Client: What is the starting design, and how does it sit on its target?
The target, a DUF1934 domain-containing protein from Eubacteriales: MSRDVTIFLRSSQRYPQQEPEEMELTVHGKLYFRCGCFFVSYEESAMTGMEGTRTTLKVEPGRVEIIRTGKNHSRLCFQEGLRHESPYRTPYGLLQLATVTHSLTSRMGQDGGALSIRYQVELDGQLASENHLQIEVRP
The starting nanobody, numbered sequentially like the target: QVQLVESGGGLVQAGGSLRLSCAASGFTDDPLFAYWYRQAPGKEREWVAAIFLFEDRAEYADSVKGRFTISRDNAKNTVYLQMNSLKPEDTAVYYCYVLDDGTYWGQGTQVTVSA

Computed backbone of the complex, before any changes:
Amino acid sequence: MSRDVTIFLRSSQRYPQQEPEEMELTVHGKLYFRCGCFFVSYEESAMTGMEGTRTTLKVEPGRVEIIRTGKNHSRLCFQEGLRHESPYRTPYGLLQLATVTHSLTSRMGQDGGALSIRYQVELDGQLASENHLQIEVRP
Amino acid sequence: QVQLVESGGGLVQAGGSLRLSCAASGFTDDPLFAYWYRQAPGKEREWVAAIFLFEDRAEYADSVKGRFTISRDNAKNTVYLQMNSLKPEDTAVYYCYVLDDGTYWGQGTQVTVSA
Repeated sequence: MSRDVTIFLRSSQRYPQQEPEEMELTVHGKLYFRCGCFFVSYEESAMTGMEGTRTTLKVEPGRVEIIRTGKNHSRLCFQEGLRHESPYRTPYGLLQLATVTHSLTSRMGQDGGALSIRYQVELDGQLASENHLQIEVRP
Repeated sequence: QVQLVESGGGLVQAGGSLRLSCAASGFTDDPLFAYWYRQAPGKEREWVAAIFLFEDRAEYADSVKGRFTISRDNAKNTVYLQMNSLKPEDTAVYYCYVLDDGTYWGQGTQVTVSA
């Protein structure tokens, strides 16, 4: 079972010694429930620089994964207090990306919901950014 | 336990065709998202094609558009990659990848395209 949803995304990202950069966008996607988890899936566009990529949010109690497939392939896991490491491909080679989740709140049901993740990103062990991702999902 | 088994690889002349299969077992329902990736010797693994259950659509990398077709047979819980007009550049190990209740990779099947 799946249903069409509207997805409201707000992202705040701050690089060291700079003011926060914010982005808001609205996309259309799918919400579905499978194996005890809610999934929210949508196609990325040129607006995010990831055209040709599908983003899937896997939402569990206290844990969110952001999975990208297609032209960009990645998997990021978020859970309060979690440091999650993954390889990160760049034109200059492979880096070790780490996300450190400072806080995570989520509520997702058959009629949609919301999530908020505050986290930092490290590249090869150095702080690269501080991030706040907010997503609201409505039928 | 979830398993993905690829088959159908082999040696083929340039201009020829092959059909790869990815048999999925251990899933409660049909996989939501299925993909083919490939990795040539000395190169990074790259995306080839994707098929999405709920959107009934397929997507392809630019290098294979018009030559490759991804499809699925839900009765057999199997994903296919039909590869036509094969080129030596298509030589690679082809991997099935499934996103469902987790992420799963197959073991790969070798495709070799001779000039």

Consultant: It lies across the target's strands and nearby loops. CDR1 meets target Y32 and R34, CDR2 faces target E43 and R54, and CDR3 covers target T56, I67 and T69, while framework aromatics reach target H73. Every structure and outcome here is a computed prediction, not a measurement.

Client: True or false: a variant with binder edits D29->Q and F54->E would outperform the start.

Consultant: True, in the predictions, and it becomes the reference, our best so far. In CDR1, Q29 rests against target R34, which D29 only grazed. In CDR2, E54 hydrogen-bonds to target M1 and S2, replacing a ring that lay against them and target Y32. Polar contacts may suit this chain end, but neither edit can be credited alone.

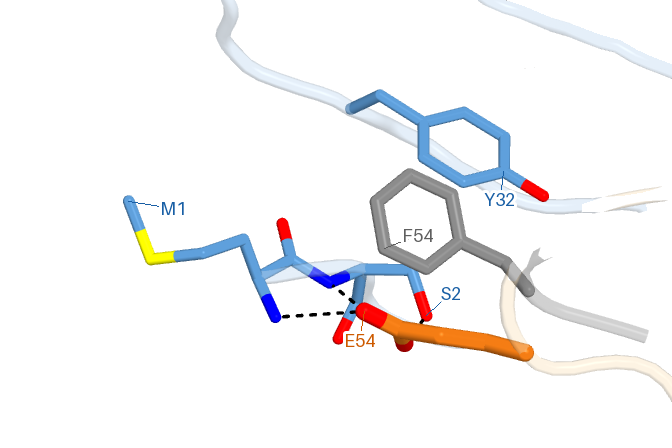
Binder F54->E beside target M1, S2 and Y32, with the old side chain gray, the new orange and target residues blue. The close-ups each come from a single predicted structure, whose polar contacts are dashed; the text goes by what most predictions agree on, which may be fewer bonds.

Client: Should I expect F33->R with G102->Q to boost binding?

Consultant: No, expect a decline. In CDR1, F33 packs against target Y32 and S41; arginine hydrogen-bonds to target S41 and T56 but brings positive charge near target R54. In CDR3, Q102 finds no lasting partner. Repulsion may contribute, though the edits' effects can't be separated.

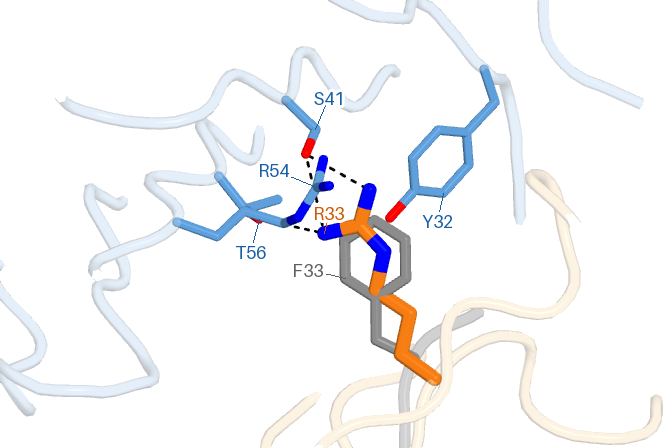
Binder F33->R with target Y32, S41, R54 and T56.

Client: Assume E55->D were introduced. Is binding predicted to drop?

Consultant: Yes, it is. This CDR2 glutamate touches target K30 and forms a salt bridge with target R54, while aspartate holds neither. The charge is unchanged, so being one carbon shorter probably leaves it out of reach.

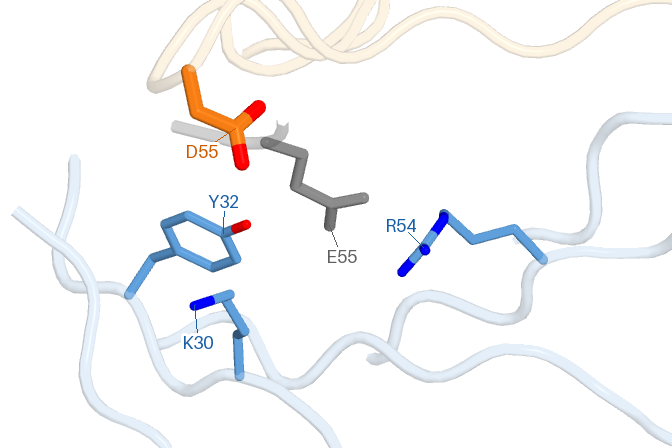
Binder E55->D with target K30, Y32 and R54.

Client: True or false: the D30->G variant would beat the reference.

Consultant: False, the two are predicted to roughly tie. This CDR1 position hydrogen-bonds to target R34 through backbone, and glycine keeps that bond, so the side chain seems dispensable. The reference stays.

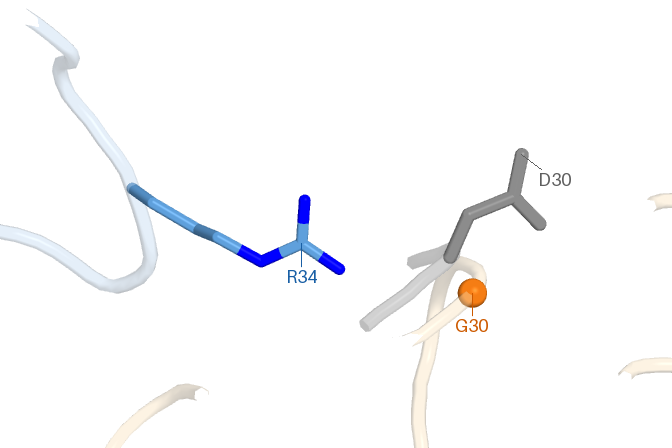
Binder D30->G with target R34.

Client: Should I expect G102->D to strengthen binding?

Consultant: Yes, a boost is predicted, and this becomes the reference. Glycine only brushes target K58, whereas aspartate forms a salt bridge with target R75, and neighboring binder T103 gains a hydrogen bond to that arginine. Engaging R75 apparently outweighs sitting near the negative target E65.

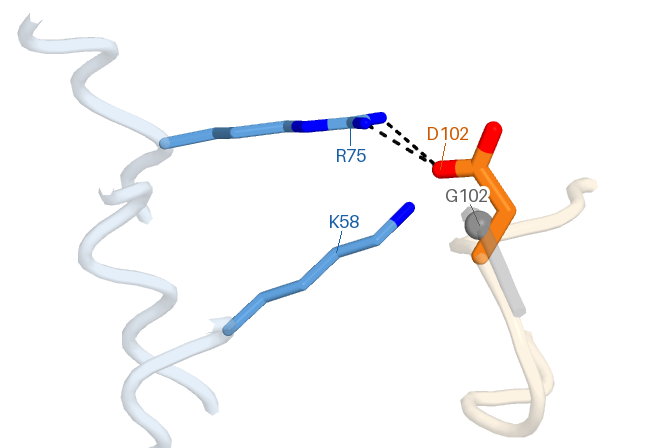
Binder G102->D with target K58 and R75.

Client: Assume E55->K were introduced. Would predicted binding fall?

Consultant: Yes, sharply. The salt bridge to target R54 disappears, and lysine puts positive charge beside target K30. Shortening the acid presumably just forfeits an attraction, while reversing its charge adds repulsion.

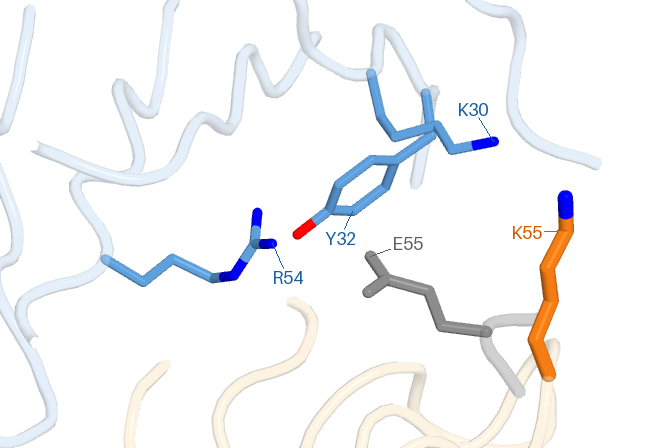
Binder E55->K with target K30, Y32 and R54.

Client: True or false: the F52->D variant would outperform the reference.

Consultant: True, according to the model, so it is the new reference. This CDR2 ring leans on target R54; aspartate instead forms a salt bridge with target K30, and binder E54 and E55 now do too. Gathering acids around that lysine seems worth more than the lost packing.

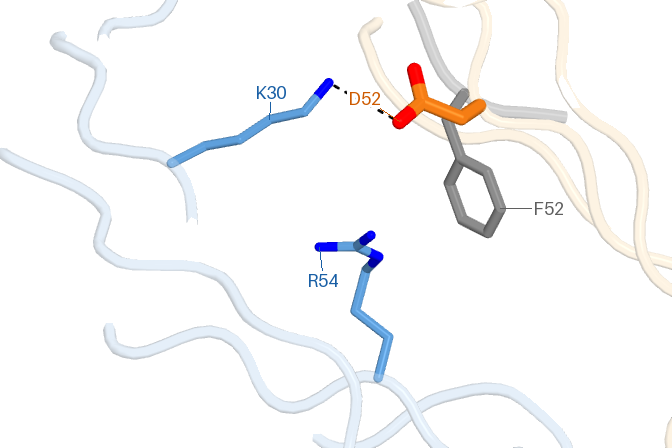
Binder F52->D with target K30 and R54.

Client: Should I expect Q29->E to improve binding?

Consultant: No, expect little change. Glutamine touches target M1 and hydrogen-bonds to target R34; glutamate leaves M1 and forms a salt bridge with R34. Trading one polar link for another appears to gain nothing, so Q29 stays.

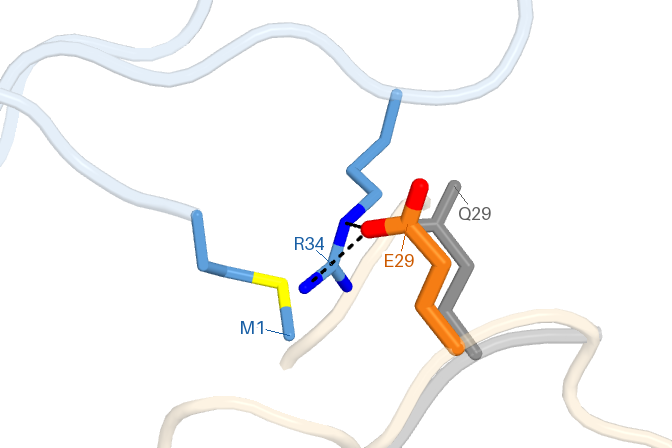
Binder Q29->E with target M1 and R34.

Client: Suppose we take F33->L. Is binding predicted to drop?

Consultant: Yes, it is predicted to weaken. Phenylalanine spans target S41 and R54, but leucine reaches only R54. Binder D52 switches from target K30 to R54, and binder E54 also loses K30. The broad ring may both fill this spot and help position CDR2.

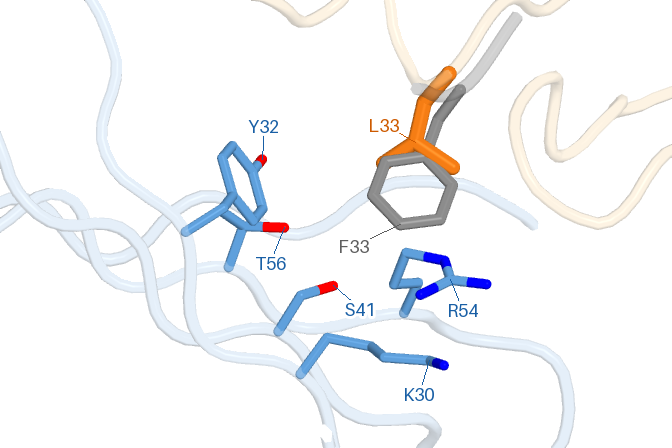
Binder F33->L with target K30, Y32, S41, R54 and T56.

Client: True or false: the L32->I variant would do better than the reference.

Consultant: False, they come out about level in the predictions. Both CDR1 side chains pack against target Y32. Isoleucine adds target R34, but binder Q29 loses its hydrogen bond there and binder D52 its bridge to target K30. These changes may cancel, and L32 stays.

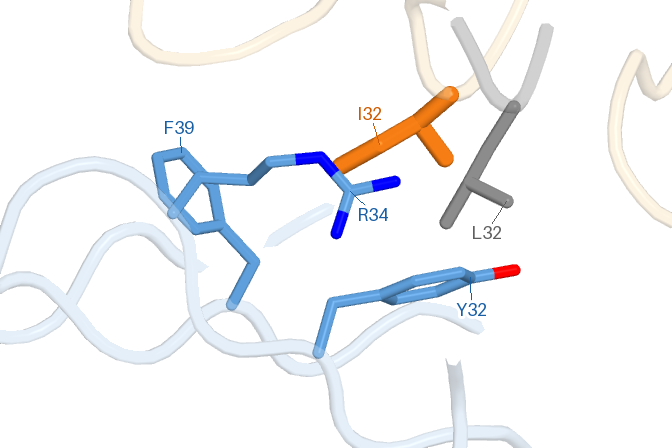
Binder L32->I with target Y32, R34 and F39.

Client: Should I expect T103->E to boost binding?

Consultant: Yes, a gain is predicted, and the edit joins the reference. In CDR3, threonine touches target I67 and hydrogen-bonds to target R75. Glutamate gives up I67, but lies along R75, forms a salt bridge with it and hydrogen-bonds to target H73. Its length and charge likely suit both partners.

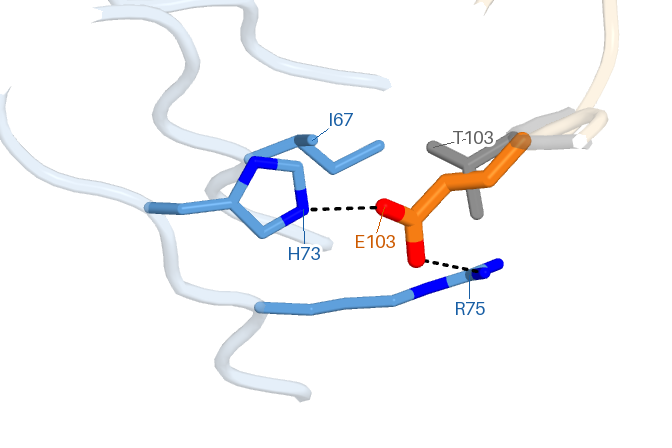
Binder T103->E with target I67, H73 and R75.

Client: Assume Y97->G were introduced. Would modelled binding decline?

Consultant: Yes, it would. This CDR3 tyrosine covers target T69 and H73, and glycine has no side chain to replace it. Binder Y37 also loses its hydrogen bond to target H73, and binder E103 its bridge to target R75, suggesting that the ring supports its neighbors.

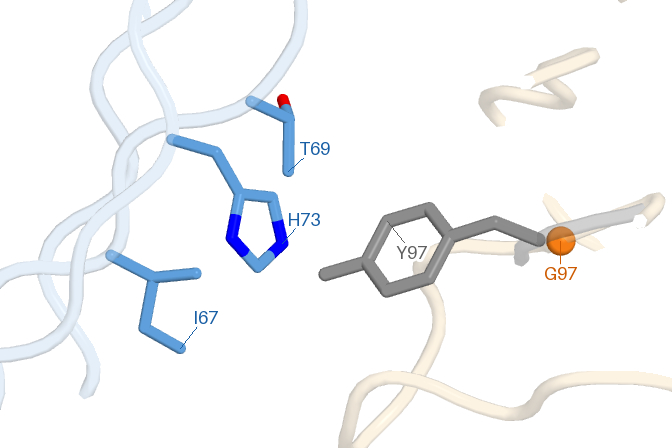
Binder Y97->G with target I67, T69 and H73.

Client: True or false: the L99->V variant would outperform the reference.

Consultant: False, it is predicted to do far worse. In CDR3, leucine sits against target T56 and I67, while the shorter valine keeps only I67. The binder shifts, and its F33 comes away from target K30 and R54. Despite new contacts elsewhere, leucine's reach seems important for seating the interface.

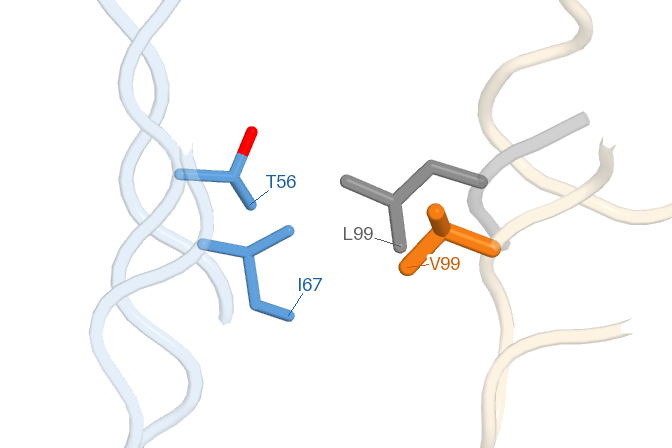
Binder L99->V with target T56 and I67.

Client: Should I expect D102->E to help binding?

Consultant: No, the prediction is about the same. The longer acid exchanges a salt bridge with target R75 for one with target K58. Either positive partner appears to serve, and D102 stays.

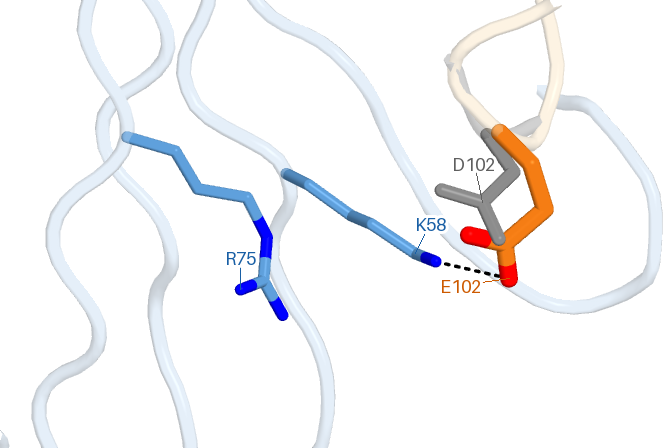
Binder D102->E with target K58 and R75.

Client: Assume Q29->Y were introduced. Is binding predicted to drop?

Consultant: No, it is predicted to stay roughly level. Tyrosine still lies against target R34, though without glutamine's hydrogen bond. The ring's surface may compensate, and the reference is unchanged.

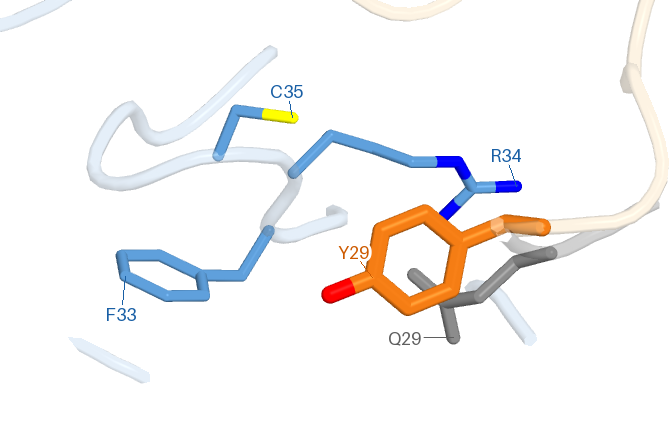
Binder Q29->Y with target F33, R34 and C35.

Client: Which design comes out best overall?

Consultant: The one carrying D29->Q, F52->D, F54->E, G102->D and T103->E. It is predicted to bind far better than the start, with a confidently modelled interface.
Its sequence: QVQLVESGGGLVQAGGSLRLSCAASGFTQDPLFAYWYRQAPGKEREWVAAIDLEEDRAEYADSVKGRFTISRDNAKNTVYLQMNSLKPEDTAVYYCYVLDDDEYWGQGTQVTVSA

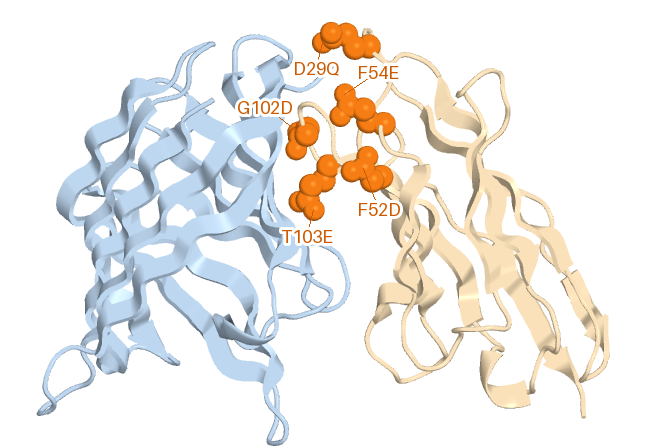
The final complex, with the target pale blue, the binder pale orange and side chains that differ from the start as orange spheres.

Client: What does this target want from a binder?

Consultant: The predictions favor large packing side chains flanked by acids. The packing comes from binder F33 against target S41 and R54, L99 across target T56 and I67, and Y97 over target T69 and H73. The acids form two groups: binder D52, E54 and E55 around target K30, and binder D102 and E103 at target R75. Position 55 appears to need glutamate's length, whereas 102 accepts either acid.

Binder positions 29, 30 and 32 tolerate the alternatives tried against the reference, with no predicted gain. The predictions argue against shrinking binder residues 33, 55, 97 or 99, even conservatively, and against placing positive charge beside target K30.